How does a small protein take hold of a surface crowded with positive charge? The target here, an SprT-like domain-containing protein from Oenococcus, offers strands and loops rich in arginine and lysine, with hydrophobic side chains scattered among them. The binder is a 79-residue minibinder. All structures and changes in binding described here come from computation, with nothing measured in the laboratory.

Target sequence: MTAISNGQLKALVERLSTTYFHLSFGRAVKFNNHLRSTGGRVVFPKSGRQILESKIYMEINPKLDDKDLPGIVKHELAHYYIYLHKGLHRENDRDFQALLKKLGAPRYSPLHTRQKSFYLYECNGPQCHKYLRNRRINLRKMRCSIDGATLKLVSERHLK

Starting binder: MSVRELLERAARQNPLFELTDDGRVESVIEVREGFPVDELADVLVRVARRFARRRGRRRVRLQFSTPDGVRWIYDYPVQ

This is the structural model for those sequences.
């Protein structure tokens, strides 16, 4: 769990951007406590096909330890600067991977952990589509993407 | 190829649609490593827009998650 504030995070991001990329990041940065195993992300909002450049922002998972923050921030900055160079790309992009290696940035979140609970849901449609989740879902809001039906919890398992 | 078959190839588990309080339909999709997300998004946005229209929702958001974290958010008006 990180101890730094949003303001300190902003300062860290700017320091790493200027140190490793010689450019200011300049975009919004915040912690997002809804992130799960993801260490961070850069969000590229779209309208139609167009990315809204002024609305690009970075989010960091506050569950990261302070020691892991610099590596995760460098990973997300690498996404941003590769985007500026050649546009959107996937994690396996050769230029992005080479950049991560040069920066000494991790490829994977340190927050990846073994799942301890599993919840099996079925949709109430005629085909009874199944959904395995690692946490309870909001049955009032959630719907089957295949047939639009509501869901019910049919079993749960908790591993120790 | 059906949407279900595409999802089985592309995603680690079938997505769910969430009816948000601010009038969107959202879906978080866990994607298999290396799968081309834009192709999956093209198919899912059509499905999600149709679903959203039936429920009077104005926007769709697709959020793709990989084993190492979420990297892509696609946000579209329903047309």
């Amino acid at each position: 769990m990180t101890a730094i504030s949003n303001g300190q995070l902003k300062a860290l991001v700017e320091r790493l951007s200027t140190t490793y990329f010689h450019l200011s990041f300049g975009r919004a940065v915040k912690f997002n406590n809804h992130l799960r195993s993801t260490g961070g992300r850069v969000v590229f909002p779209k309208s139609g096909r167009q990315i809204l450049e002024s609305k690009i922002y970075m989010e960091i998972n506050p569950k990261l330890d302070d020691k892991d923050l610099p590596g995760i921030v460098k990973h997300e900055l690498a996404h941003y600067y590769i985007y500026l160079h050649k546009g959107l790309h996937r994690e396996n992009d050769r230029d992005f991977q080479a950049l991560l290696k040069k920066l000494g940035a991790p490829r994977y979140s340190p927050l990846h952990t073994r799942q301890k609970s599993f919840y099996l849901y079925e949709c109430n449609g005629p085909q009874c589509h199944k959904y395995l989740r690692n946490r309870r879902i909001n049955l009032r809001k959630m719907r089957c993407s295949i047939d639009g039906a509501t869901l019910k919890l049919v079993s749960e398992r908790h591993l120790k | 190829m059906s949407v279900r078959e595409l999802l089985e190839r592309a995603a680690r588990q079938n997505p769910l649609f969430e009816l948000t309080d601010d009038g969107r339909v959202e879906s978080v999709i866990e994607v298999r490593e290396g799968f081309p997300v834009d192709e999956l998004a093209d198919v899912l946005v059509r499905v999600a827009r149709r679903f959203a229209r039936r429920r009077g929702r104005r926007r769709v958001r697709l959020q793709f998650s990989t084993p190492d974290g979420v990297r892509w958010i696609y946000d579209y008006p329903v047309q």

Q: Trial 1 applies R55N+V70D+R71L to the starting binder, changing its second helix and fourth strand. The start has no reliable placement on the target, so the old residues have no known partners. What happens?

A: The predicted effect is negative. The variant cannot be placed either, leaving no contacts to explain the result, and the start remains the best design so far.

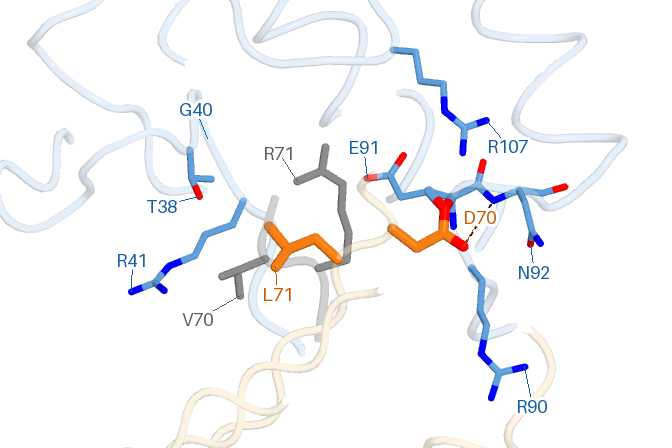
Binder edits R71L and V70D near target R41, R90 and E91, with old side chains gray, new ones orange and target residues blue. Throughout, dashed lines are the polar contacts of just the one model drawn; the discussion ignores those that don't recur across predictions.

Q: Trial 2 makes I73E in the fourth strand, where the isoleucine likewise has no known partner. What does an acid do here?

A: The modelled interface improves, and I73E is carried forward. The binder now has a definite position, with E73 against target P45 and hydrogen bonded, backbone to backbone, to target K46. A negative charge plausibly suits these basic surroundings, although no salt bridge from E73 appears.

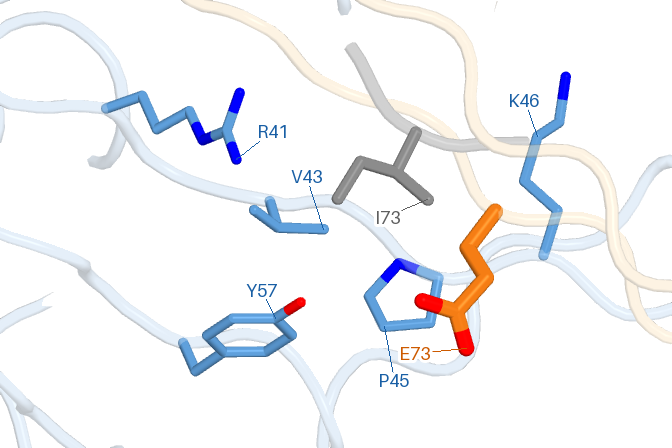
Binder edit I73E with target V43, P45, K46 and Y57.

Q: Trial 3 tries E33D, shortening a loop glutamate that only grazes target N92. How does it fare?

A: It is inferior by the score to the best design so far. The binder's placement becomes uncertain, which so faint a contact does not explain.

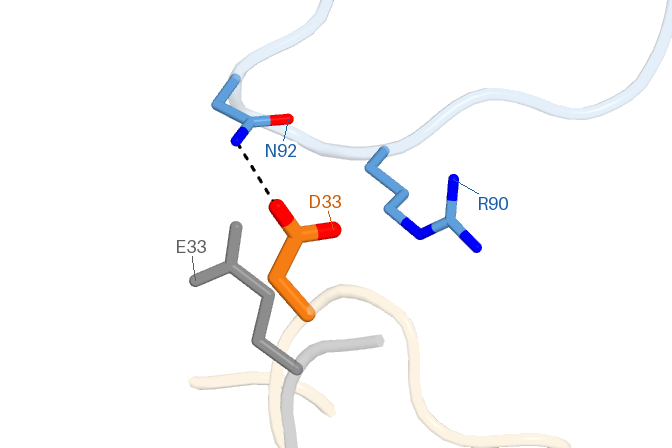
Binder edit E33D with target R90 and N92.

Q: Trial 4 makes N14D. This loop asparagine rests against target Y131 and hydrogen bonds through its backbone to target R133. What follows from charging it?

A: The modelled interface deteriorates, and no dependable pose remains. Aspartate lacks the amide's hydrogen bond donor and is harder to strip of water, which may outweigh any attraction to the arginine.

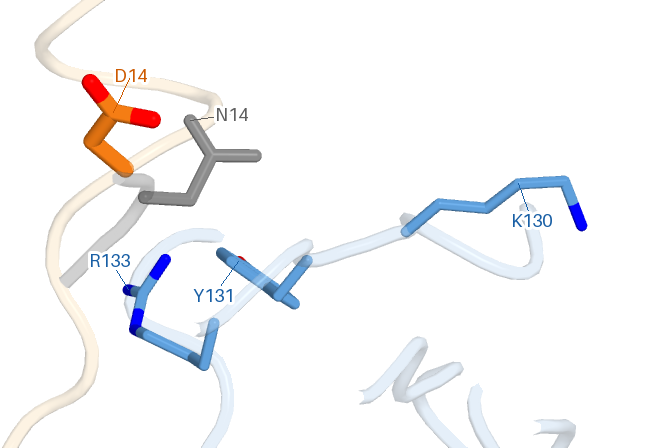
Binder edit N14D with target K130, Y131 and R133.

Q: Trial 5 combines F17L+R71A+Y76I. Loop residue F17 pairs its backbone with target R143 and touches S145. In the fourth strand, R71 pairs with target F44 and lies against V43 and the like-charged R41, while Y76 contacts and hydrogen bonds to target G48. What is the net effect?

A: The predicted effect is positive, and all three edits are carried forward. L17 adds side-chain contact with target R143 and C144, A71 gains a backbone bond to target V42, and I76 has no lasting partner. Relief of repulsion from target R41 is a likely contributor, but this trial cannot divide the credit.

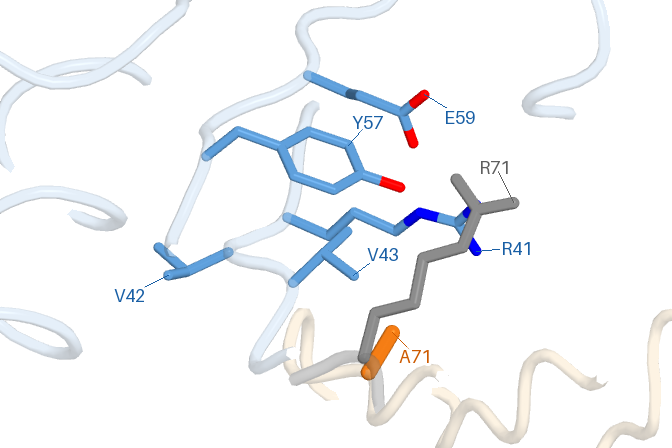
Binder edit R71A with target R41, V42 and V43.

Q: Trial 6 tests N14A+L16F+E30D. N14 meets target Y131 and R133, its loop neighbor L16 nestles among target Y131, R133, M142 and L151, and E30 in the second strand has no steady partner. How does the interface respond?

A: It deteriorates sharply in the model. F16 adds target I137, but A14 leaves Y131 and R133 for a backbone bond to target S145, and binder L17 loses its side-chain contacts with target R143 and C144. The loop seems to sit less well, though no single edit can be blamed.

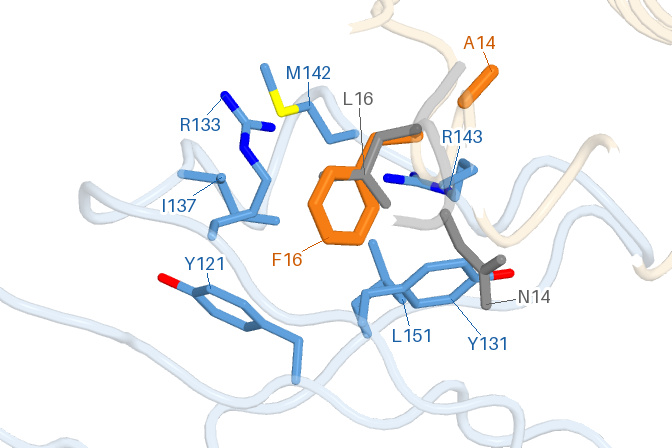
Binder edits L16F and N14A with target Y131, R133, I137, M142 and L151.

Q: Trial 7 restores the original isoleucine with E73I. By now E73 pairs its backbone with target F44 and K46, touches V43 and Y57, and hydrogen bonds to Y57. What does the reversal do?

A: The variant is far inferior by the score and cannot be placed reliably. Isoleucine suits strands but offers neither charge nor a side-chain hydrogen bond, so these are probably what glutamate contributes.

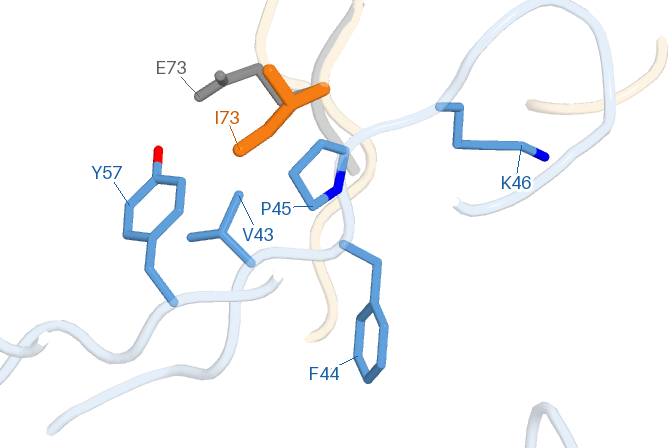
Binder edit E73I, laid onto the earlier design's pose, with target V43, F44, P45, K46 and Y57.

Q: Trial 8 brings L17V+F51H+A71I. L17 lines target R143, C144 and S145, F51 in the second helix leans on target R143 and G148, and A71 pairs with target V42 and F44 beside R41 and V43. What comes of it?

A: The predicted effect is strongly negative, with no trustworthy pose. Branching close to the backbone at binder positions 17 and 71 could crowd the pairing, or histidine could be too polar at 51, but the causes cannot be separated.

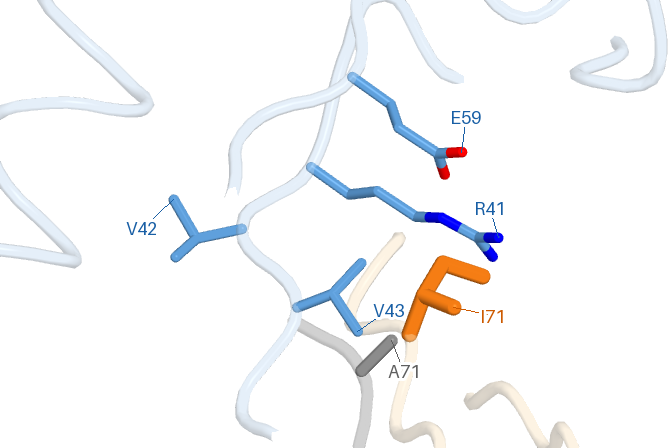
Binder edit A71I, laid onto the earlier design's pose, with target R41, V42 and V43.

Q: Trial 9 makes L19R+G34M+V47S. L19, in the first strand, shares a backbone bond with target K141. Loop residue G34 just brushes target R90, as helical V47 does target S145. Where does this lead?

A: The modelled interface deteriorates greatly and the pose becomes uncertain. R19 may repel target K141 and R143, while the other edits could disturb the binder's own fold.

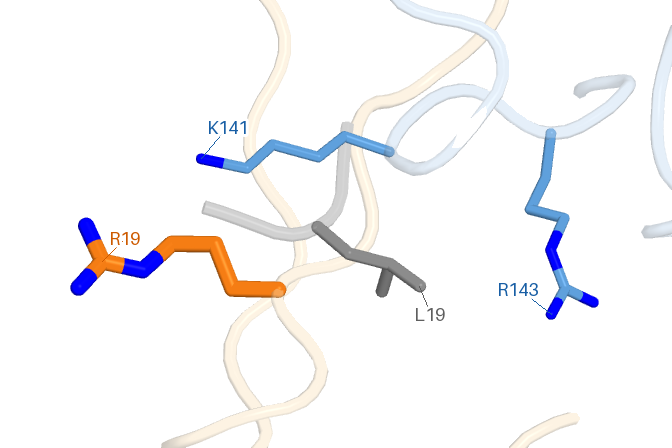
Binder edit L19R with target K141 and R143.

Q: Trial 10 returns to phenylalanine with L17F. The leucine bonds to the backbone of target R143 and touches R143, C144 and S145. How does the ring compare?

A: It is far superior by the score, and L17F is carried forward. F17 keeps the backbone bond but otherwise touches only target S145. Elsewhere, binder W72 gains target F44 and I51, binder R55 regains a hydrogen bond to target G148, and binder E33 lets go of target R90 and E91. The local contacts do not explain the gain, so the ring may help seat the binder as a whole.

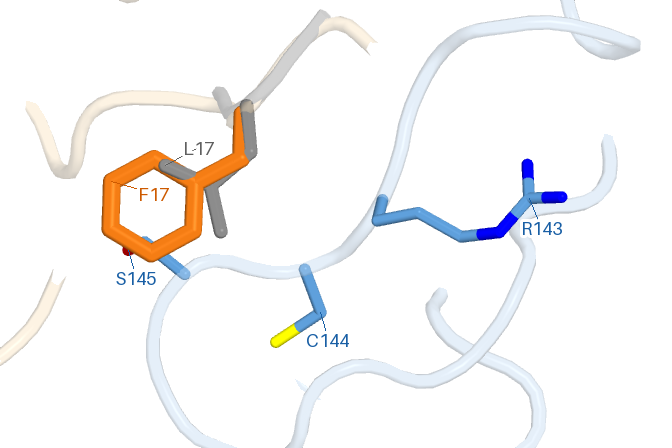
Binder edit L17F with target R143, C144 and S145.

Q: Trial 11 tries V70R in the fourth strand, where valine sits against target F44 and H79. What does the longer, charged side chain do?

A: Its predicted effect is heavily negative. The binder shifts, R70 ends up near the like-charged target R114, and binder W72 and E73 lose target I51 and V43, respectively. The spot probably suits a compact nonpolar group.

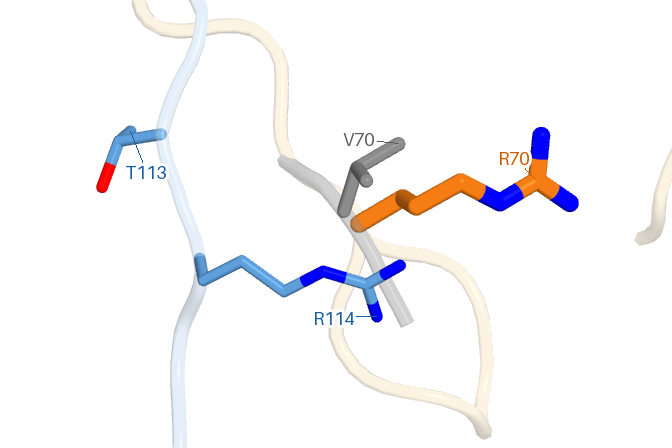
Binder edit V70R, with the old binder laid onto the new pose, near target T113 and R114.

Q: Trial 12 combines Q13N+D68S+A71R. In the binder's loops, Q13 hydrogen bonds to target R133 and D68 lies against target R90. A71 pairs with target V42 and F44. What is the result?

A: The modelled interface deteriorates markedly. N13 only skims target L132 and R133, while S68 trades target R90 for hydrogen bonds to H79 and E91. R71 keeps the pairing but brings positive charge beside target R41, which loses its bond to binder Q63. That repulsion and the lost bonds may all contribute.

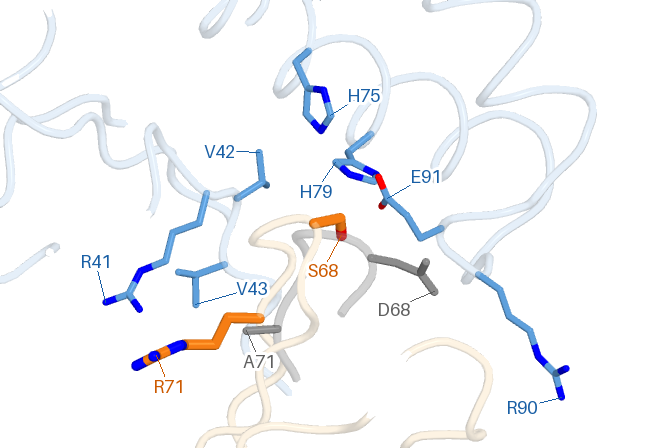
Binder edits A71R and D68S with target R41, V42, H79, R90 and E91.

Q: Trial 13 makes Y74L, replacing a fourth-strand tyrosine that lies along target K46. How does leucine fare?

A: It is much inferior by the score, and the binder has no settled position. An aromatic face can accommodate both lysine's hydrocarbon stem and its charge, which leucine presumably cannot match.

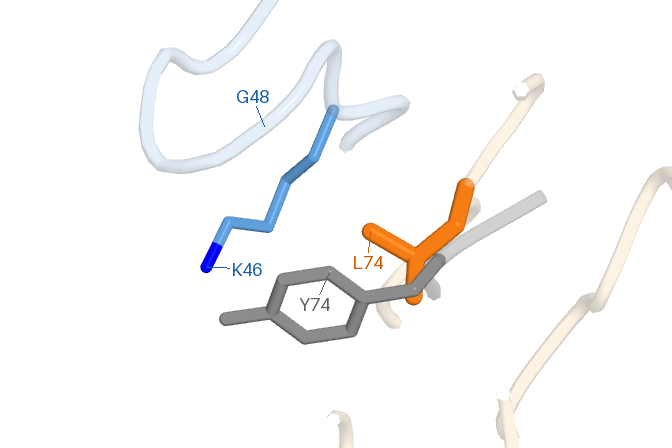
Binder edit Y74L with target K46 and G48.

Q: Trial 14 tests A71R alone. The alanine touches target R41 and V43 and pairs with V42 and F44. What does arginine do by itself?

A: The predicted effect is strongly negative, and the model no longer places the binder with confidence. This isolates the advantage of alanine over arginine, probably that it avoids bulk and positive charge beside target R41.

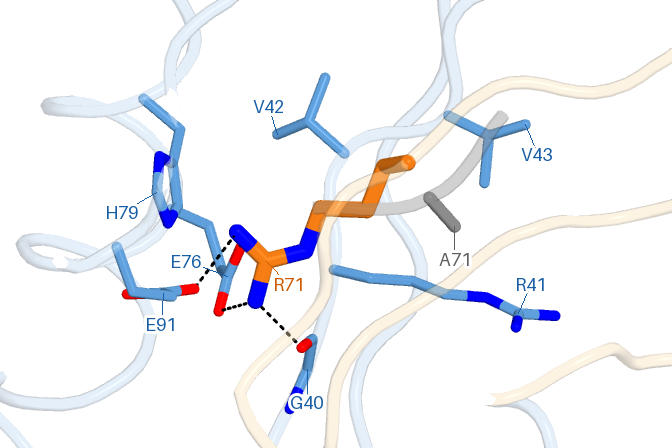
Binder edit A71R with target R41, V42 and V43.

Q: Trial 15 makes L19W. The leucine bonds to the backbone of target K141 and now also rests on R143. What does a larger hydrophobic group bring?

A: The modelled interface deteriorates steeply. W19 still touches target R143, but the K141 bond disappears, as does the contact of binder W72 with target I51. The bulky ring may push the backbones apart.

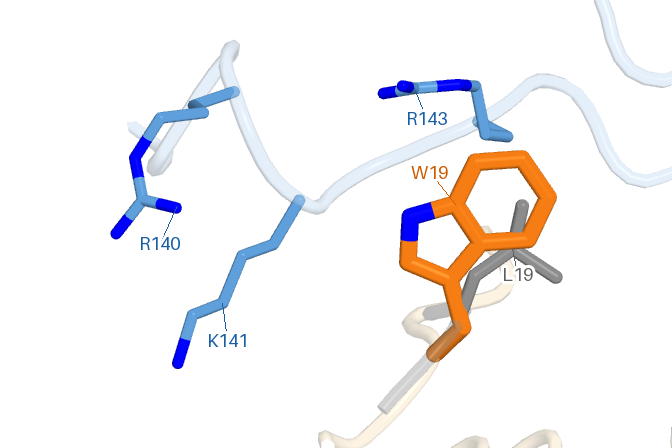
Binder edit L19W with target R140, K141 and R143.

Q: Trial 16 applies Q13R+P15A+L19G. Q13 hydrogen bonds to target R133, the backbone of loop residue P15 bonds to target S145, and L19 meets target K141 and R143. How does this combination fare?

A: It is far inferior by the score, with no credible pose. R13 could repel target R133, and alanine and glycine would loosen the binder's backbone, but none of these edits is tested alone.

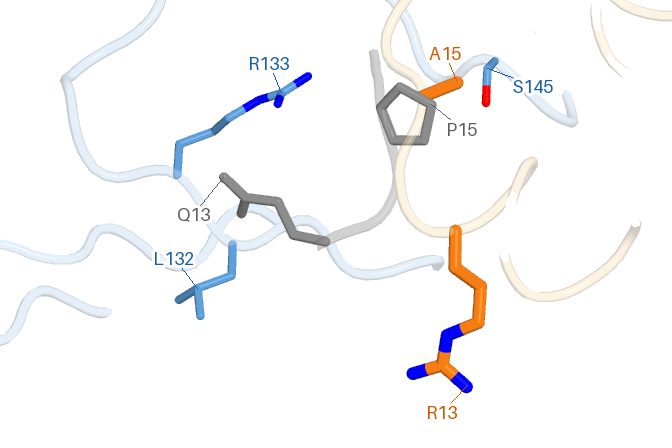
Binder edits P15A and Q13R with target L132, R133 and S145.

The best design overall comes from trial 10 and differs from the start by R71A+I73E+Y76I. It is far superior to the start by the score, and its interface is predicted with confidence.

Final binder: MSVRELLERAARQNPLFELTDDGRVESVIEVREGFPVDELADVLVRVARRFARRRGRRRVRLQFSTPDGVAWEYDIPVQ

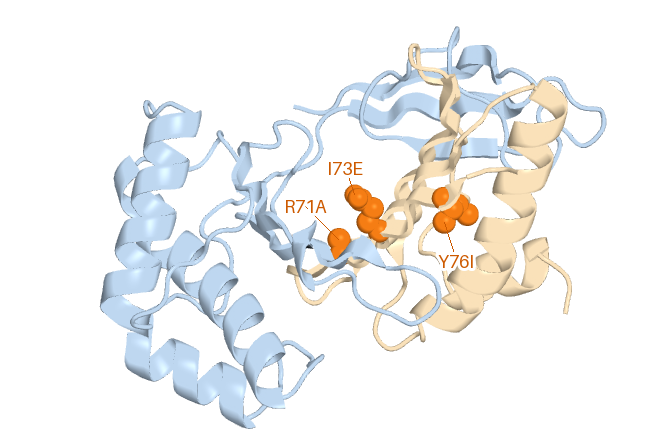
The final complex, with the target pale blue, the binder pale orange and side chains that differ from the start as orange spheres.

The predictions favor a binder that pairs its backbone with two stretches of this target. Along target V42 to K46, the binder's fourth strand does best with compact, nonpolar V70, small A71, acidic E73 bonded to target Y57, and aromatic Y74 beside target K46. W72 adds hydrophobic contact with target F44, I51 and L88. Along target K141 to S145, the predictions favor aromatic F17 and medium-sized L19, with neutral N14 and hydrophobic L16 nearby against target Y131 and R133.

Around these stretches, binder D21 forms a modelled salt bridge with target K141, D38 with target K46 and R49, and D42 with target R49, though no trial tests them. Acid is not favored everywhere, as N14D shows. The predictions argue against arginine at binder positions 70 and 71, tryptophan at 19, and leucine in place of the rings at 17 and 74.